User: The target is SsgA, a sporulation and cell division protein from Actinomycetes.

Target sequence: MDVFIKGNDRTRQAGATDGRERAVDNNAVHQNQFVYLSGCETPVLSRLTYAPSAPFTVALAFRVEPGEWVEWEFSRDLLITGLHAPAGIGDVRIRPDLSPSDDDVLVIELESPDGYAAVEINKGDVKAFVDATLTRVPLGYESDRLDIDAVITNLTTARP

Starting minibinder: MDYEKYKEIKEAVEKIKHEYKNGEIDQDELKKKLYKLKKYMEKQDLTPQQKLFLYFIIKFLLNQ

Co-folded model of the target and the binder:
Amino acid sequence: MDVFIKGNDRTRQAGATDGRERAVDNNAVHQNQFVYLSGCETPVLSRLTYAPSAPFTVALAFRVEPGEWVEWEFSRDLLITGLHAPAGIGDVRIRPDLSPSDDDVLVIELESPDGYAAVEINKGDVKAFVDATLTRVPLGYESDRLDIDAVITNLTTARP
Amino acid sequence: MDYEKYKEIKEAVEKIKHEYKNGEIDQDELKKKLYKLKKYMEKQDLTPQQKLFLYFIIKFLLNQ
Repeated sequence: MDVFIKGNDRTRQAGATDGRERAVDNNAVHQNQFVYLSGCETPVLSRLTYAPSAPFTVALAFRVEPGEWVEWEFSRDLLITGLHAPAGIGDVRIRPDLSPSDDDVLVIELESPDGYAAVEINKGDVKAFVDATLTRVPLGYESDRLDIDAVITNLTTARP
Repeated sequence: MDYEKYKEIKEAVEKIKHEYKNGEIDQDELKKKLYKLKKYMEKQDLTPQQKLFLYFIIKFLLNQ
């Protein structure tokens, strides 16, 4: 339902880091692929990401400049459902393209007060990403993968 | 951010598109104007959503 757009993380610069500080990232799924604006032949570089520490959420980012990405977060369920049927009623909507010549394509619509765009993404790429996320955290097991410290912190700070 | 600034940039893109469709500028001039506008946009304090939608519009037009 809700879509959150994050600015690019400009602090991702080269440098030595402690391996323990990146342990959560070791389980993340990252997949780069080209997508196409509907009616445009020029590809746009995109990236799907999933972290088991946020087990209900995926992110789709688009590269707008070298080193600069604009990210949309939305439900993993939306992506899974969208592989087979229209999904979503809000800022992110996903559906199969049912044209016989384009049956390998999903359409992802992005909308906000600032504008609207529709992109076409290869269905096989999305399925590969979804399958990889499900290997990390199967359906029905998302709550078992939540960062227990973060959950406890949220409960103690969000409770009145 | 500043909605008026974002609106000004969108209107500039539409004007450039109109000039191209009317034959007032050719493809080389279209590309020049769009790259100048893109450079101008990079100096503005636009939200990530605003940057993305402008990027998409400009990229669509550059694919002429």

Model: Every structure and effect on binding here is predicted by computation, not measured.

User: Does the binder edit L52->S improve or worsen binding?

Model: It worsens predicted binding. L52, on the binder's third helix, rests against target F62, V70 and W72, and the mutant cannot be placed reliably. Serine is probably too small and polar for this hydrophobic patch.

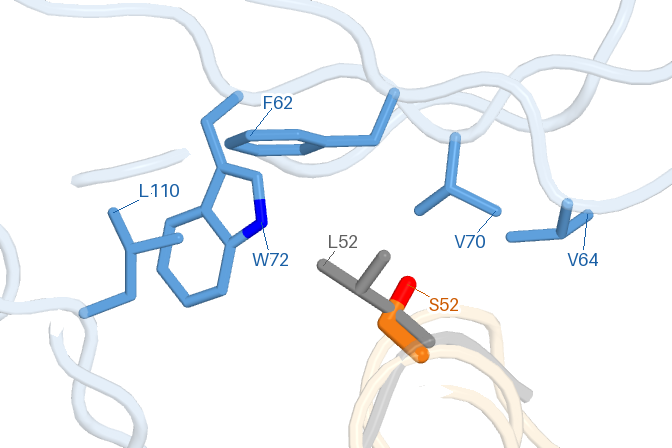
L52->S overlaid on the earlier pose near target F62, V70 and W72, with the old side chain gray, the new orange and target residues blue. Each close-up shows one of several predicted models, with close polar atoms joined by dashes; the description keeps to bonds found in a majority of the models.

User: Is binding preserved, improved or reduced following P48->R, F56->Y and F60->W?

Model: Reduced, in the prediction, with no dependable pose. Originally, P48 grazes target K6 and V70, F56 nestles among L37, V44, F62, A117 and V119, and F60 meets C40. A hydroxyl may suit F56's nonpolar pocket poorly, but no edit is isolated.

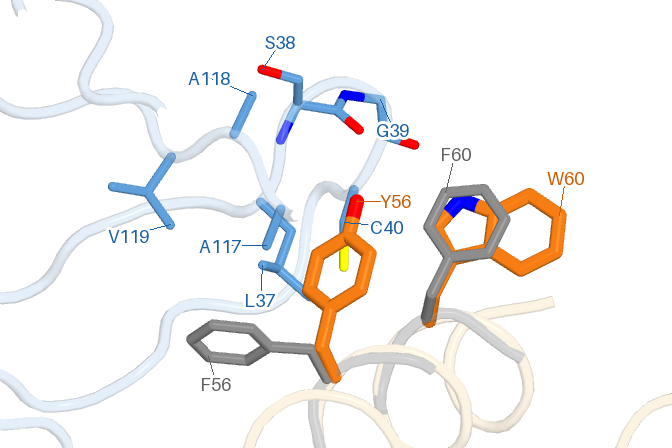
F56->Y and F60->W overlaid on the earlier pose near target L37, C40, A117 and V119.

User: Would Y55->A with N63->H strengthen the binder's grip?

Model: No, the modelled grip weakens and the placement becomes uncertain. Y55 contacts target V44 and V64 and hydrogen-bonds to R63's backbone, while binder N63 hydrogen-bonds to target T42. Replacing either could be responsible.

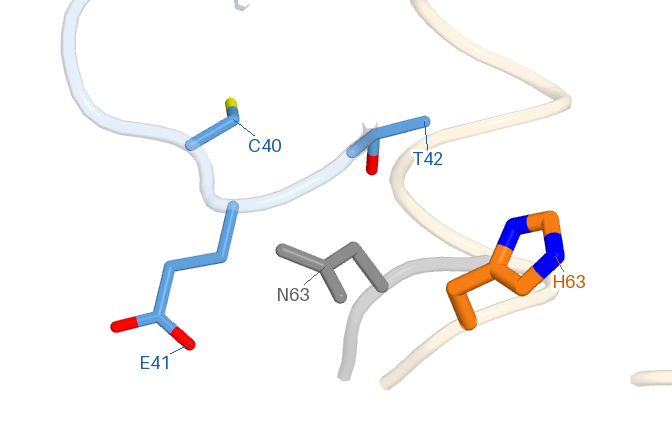
N63->H near target C40, E41 and T42.

User: Does K59->L help or hurt binding?

Model: Neither; it is predicted to be neutral. Both side chains touch target T42, and binder Y55 loses its backbone hydrogen bond. The starting sequence remains the working design.

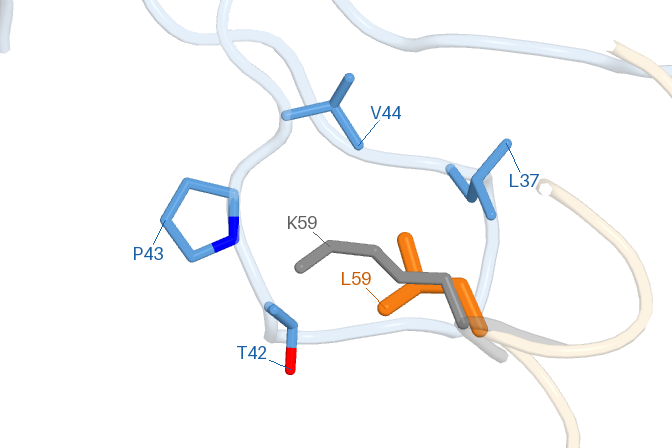
K59->L near target L37, T42 and V44.

User: How does binding fare following Q49->R, K59->L and N63->D?

Model: Predicted binding improves, and this mutant becomes the working design. R49 trades a hydrogen bond to target S112 for contact with W72 and a salt bridge to D91. L59 touches target L37 as well as T42. D63 keeps the hydrogen bond to target T42, adds others to the E41 and T42 backbone, and meets C40. These gains apparently outweigh binder Y55 losing target V44 and R63, though this mutant cannot apportion the credit.

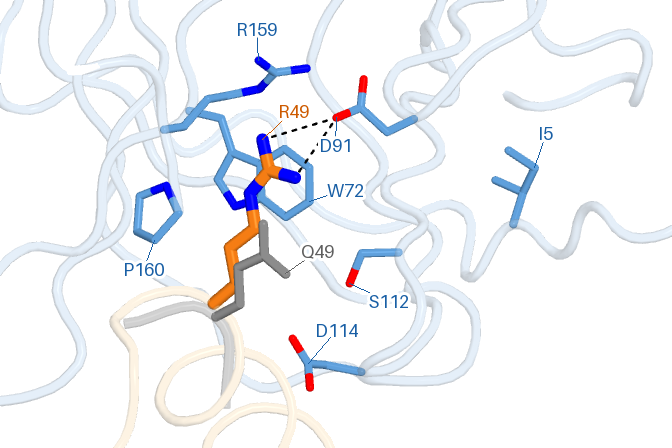
Q49->R near target W72, D91 and S112.

User: Would F60->Y tighten the grip?

Model: No, computed binding stays roughly where it was, so F60 remains. Phenylalanine touches target G39 and C40, tyrosine only C40, and the hydroxyl finds no evident partner.

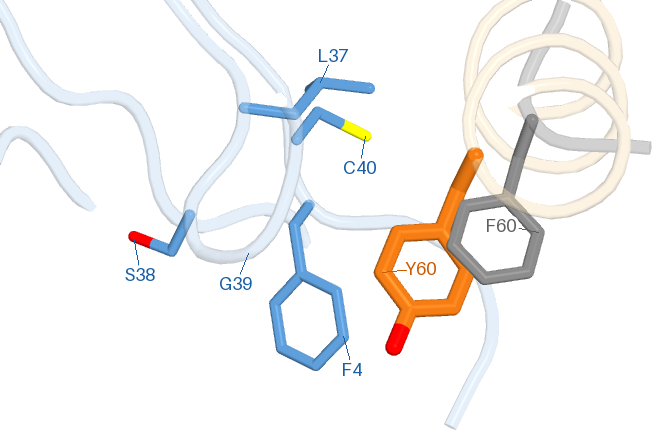
F60->Y near target L37, G39 and C40.

User: Can you tell me whether I57->M improves or worsens binding?

Model: It improves predicted binding and joins the working design. Neither residue at this third-helix position touches the target consistently, so the contacts don't explain the gain.

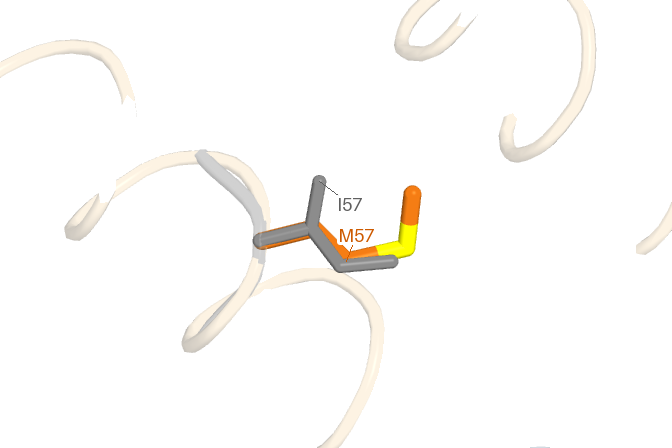
I57->M, with no target residue close enough to draw.

User: Is binding preserved, improved or reduced by L52->S in this background?

Model: Greatly reduced, by prediction. Without leucine against target F62, V70 and W72, the mutant has no trustworthy placement. L52 stays.

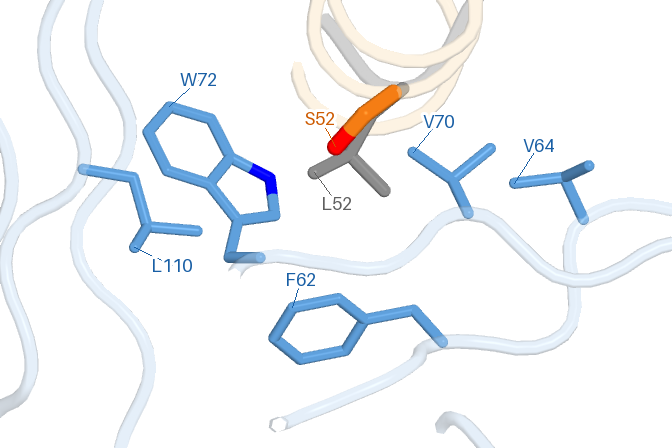
L52->S overlaid on the earlier pose near target F62, V70 and W72.

User: Would Y35->K with E42->K strengthen the grip?

Model: Yes, modelled binding strengthens, and both second-helix edits are kept. Position 35 has no lasting target contact either way. E42 sits near target E65, a like charge, whereas K42 lies against it, so relief of repulsion is plausible, though not isolated. Binder Y55 also regains target V44, while binder K38 loses its salt bridge to target E65 and binder F53 leaves target L110.

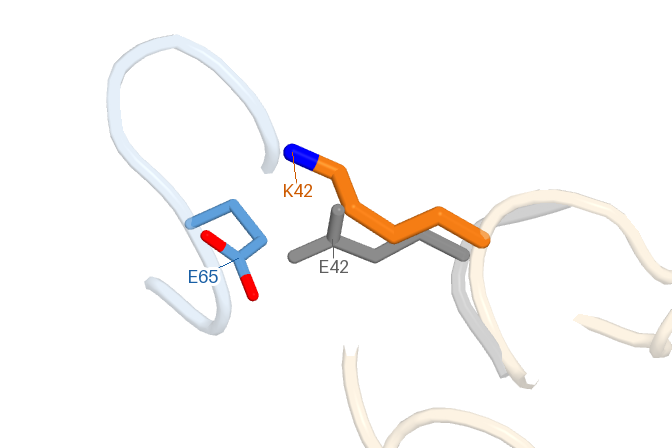
E42->K near target E65, with the old binder overlaid on the new pose.

User: Does L52->S improve or worsen binding now?

Model: It sharply worsens predicted binding, again leaving the pose uncertain. The charge edits apparently cannot replace leucine's packing with target F62, V70 and W72.

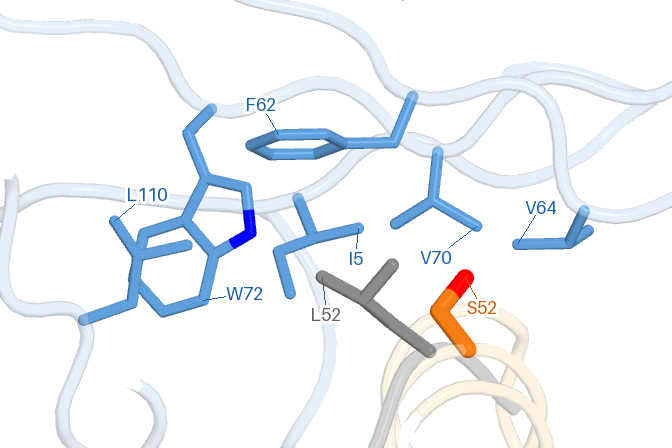
L52->S overlaid on the earlier pose near target I5, F62, V70 and W72.

User: Is binding preserved, improved or reduced following F60->K?

Model: Preserved, in the model, and the edit is not adopted. Contact shifts from target G39 and C40 to L37 and C40, perhaps through lysine's hydrocarbon stem. A ring seems unnecessary here.

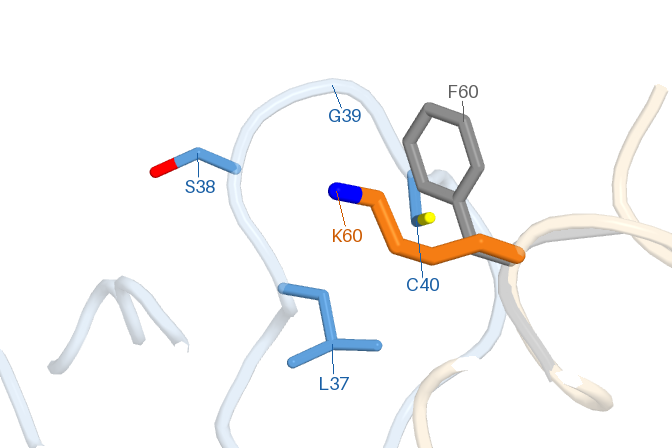
F60->K near target L37, G39 and C40.

User: Would K32->E strengthen the hold on the target?

Model: No, expected binding is about the same, and K32 stays. This second-helix position makes no stable target contact with either charge.

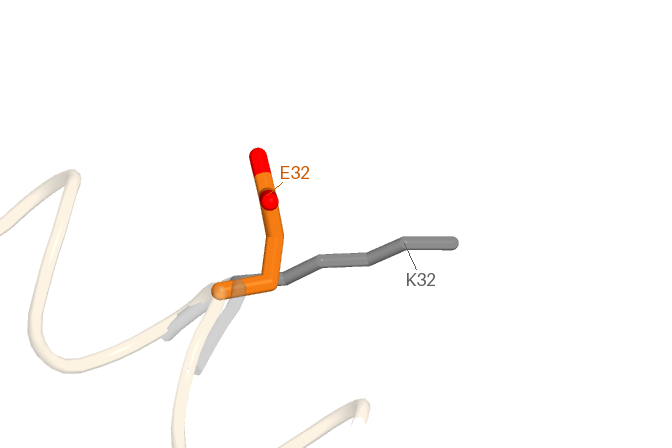
K32->E, with no target residue close enough to draw.

User: Can you tell me whether D28->K improves or worsens binding?

Model: Neither; the prediction looks neutral, and D28 stays. Also on the second helix, neither residue engages the target steadily, which may be why reversing the charge matters little.

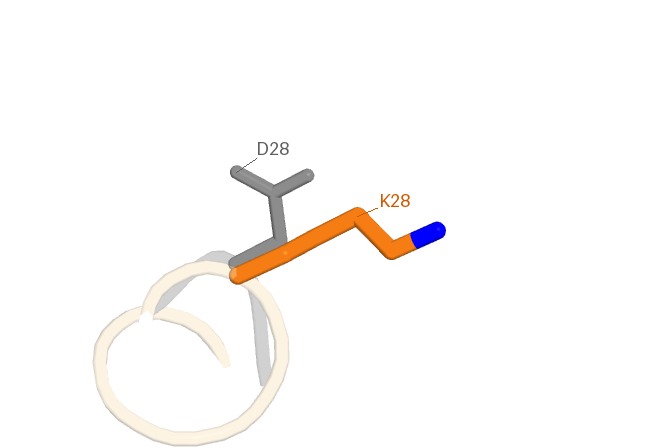
D28->K, with no target residue near enough to show.

User: What happens to binding following D45->N?

Model: It is predicted to be preserved, and the working design is unchanged. This binder loop residue has no persistent target contact, charged or neutral.

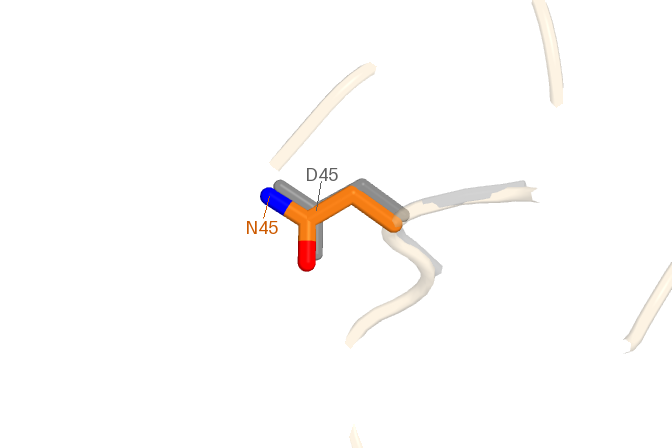
D45->N, with no target residue within drawing range.

User: Would Y55->L strengthen the grip?

Model: No, the computed grip is far weaker. Tyrosine spans target V44 and V64, while leucine reaches only V64. The broad ring probably covers these strands better. Losing V44 is unlikely to be the whole reason, since an earlier mutant improves despite that loss.

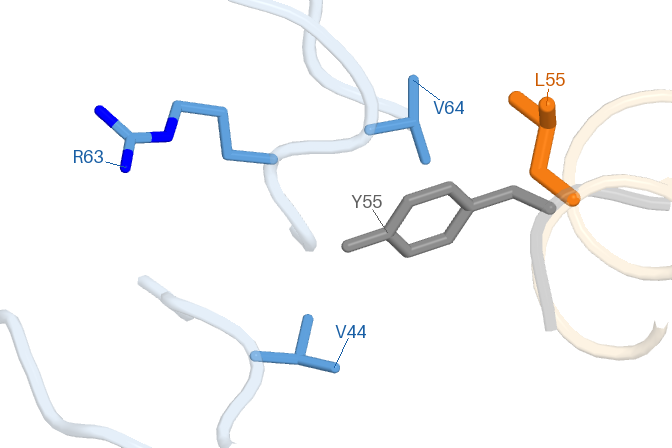
Y55->L near target V44, R63 and V64.

User: Does the reversal D63->N improve or worsen binding?

Model: It worsens predicted binding, so D63 stays. Asparagine keeps contact with target C40 and a hydrogen bond to T42, but loses those to the E41 and T42 backbone. A carboxylate probably suits this loop because both oxygens can accept bonds from backbone NH groups. Elsewhere, binder Y55 loses target V44, and binder K38 regains its salt bridge to target E65.

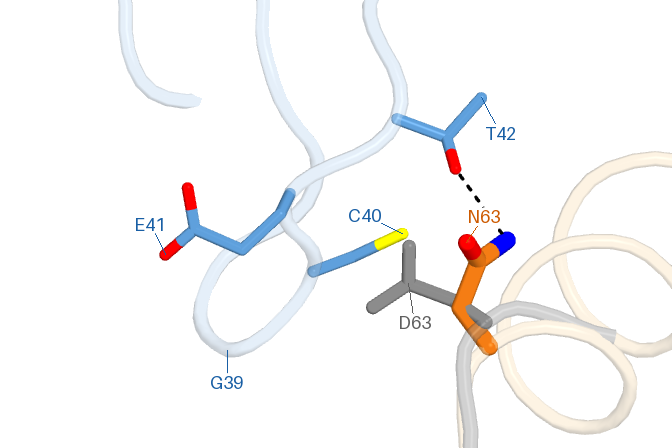
D63->N near target C40, E41 and T42.

User: Is binding preserved, improved or reduced following Y6->W?

Model: Improved, by prediction, and W6 enters the working design. Both rings, on the first helix, lie against target D114 and hydrogen-bond to its backbone. Binder Y3 now also touches target P113, so the larger ring may seat this helix better against the loop.

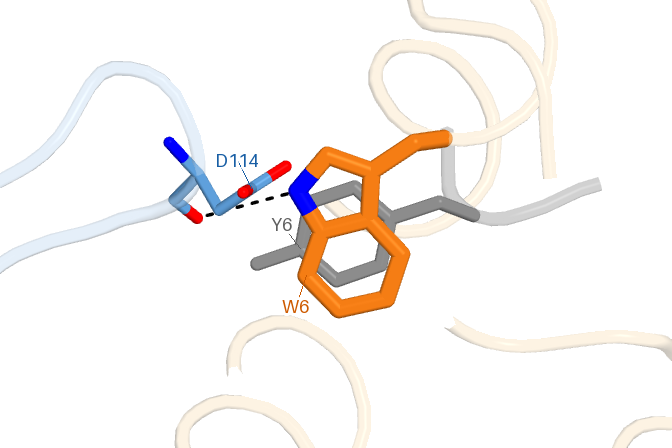
Y6->W near target D114.

User: Would L52->S strengthen the grip with W6 present?

Model: No, predicted binding is much weaker, and no reliable pose emerges. Leucine's fit against target F62, V70 and W72 seems necessary in every background tried.

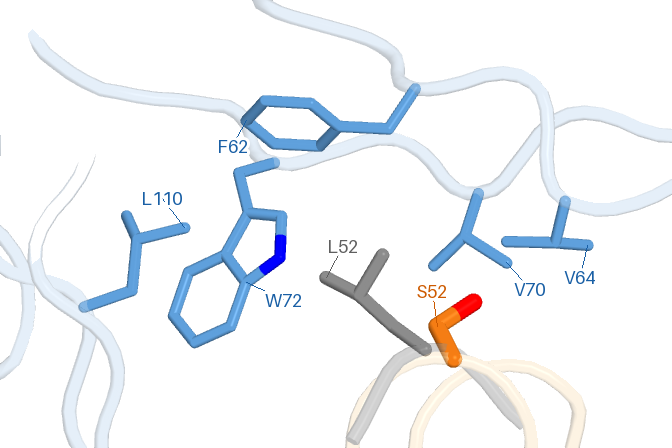
L52->S overlaid on the earlier pose near target F62, V70 and W72.

User: Which design is best overall?

Model: The working design carrying Y6->W, Y35->K, E42->K, Q49->R, I57->M, K59->L and N63->D. It is predicted to bind far better than the start, with a confidently modelled interface.

Final sequence: MDYEKWKEIKEAVEKIKHEYKNGEIDQDELKKKLKKLKKYMKKQDLTPRQKLFLYFMILFLLDQ

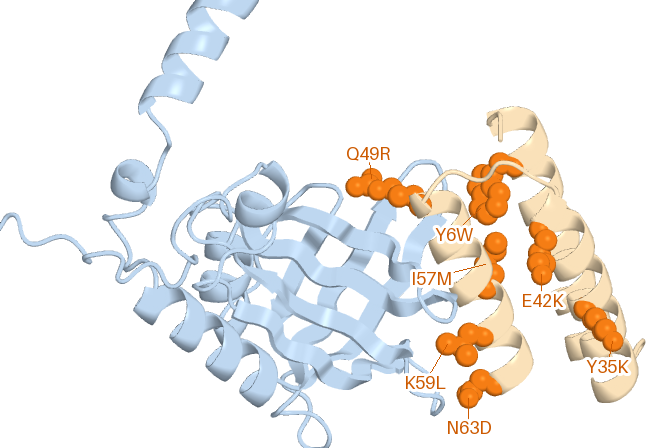
The final complex, with the target pale blue, the binder pale orange and side chains that differ from the start as orange spheres.

User: What does this target want from a binder?

Model: The predictions favor a hydrophobic third-helix face laid across the target's strands. The clearest needs are leucine at 52, against target F62, V70 and W72, and tyrosine at 55, over V44 and V64. Binder F56 fills the neighboring pocket and F53 covers target W72 and D114 to Y116, though neither is tested alone.

Around that core, they favor aspartate at 63 for the target's E41 and T42 backbone, and tryptophan at 6 beside target D114, which binder Q50 also hydrogen-bonds. Binder K42, R49 and K51 complement target E65, D91 and E68, respectively, with individual contributions unresolved. M57 is favored for unclear reasons, while binder positions 28, 32, 45, 59 and 60 tolerate the single edits tried.

The predictions argue against serine at 52, leucine at 55 and asparagine at 63 and, more tentatively, against an acidic residue facing target E65 or a hydroxyl in the pocket that binder F56 fills.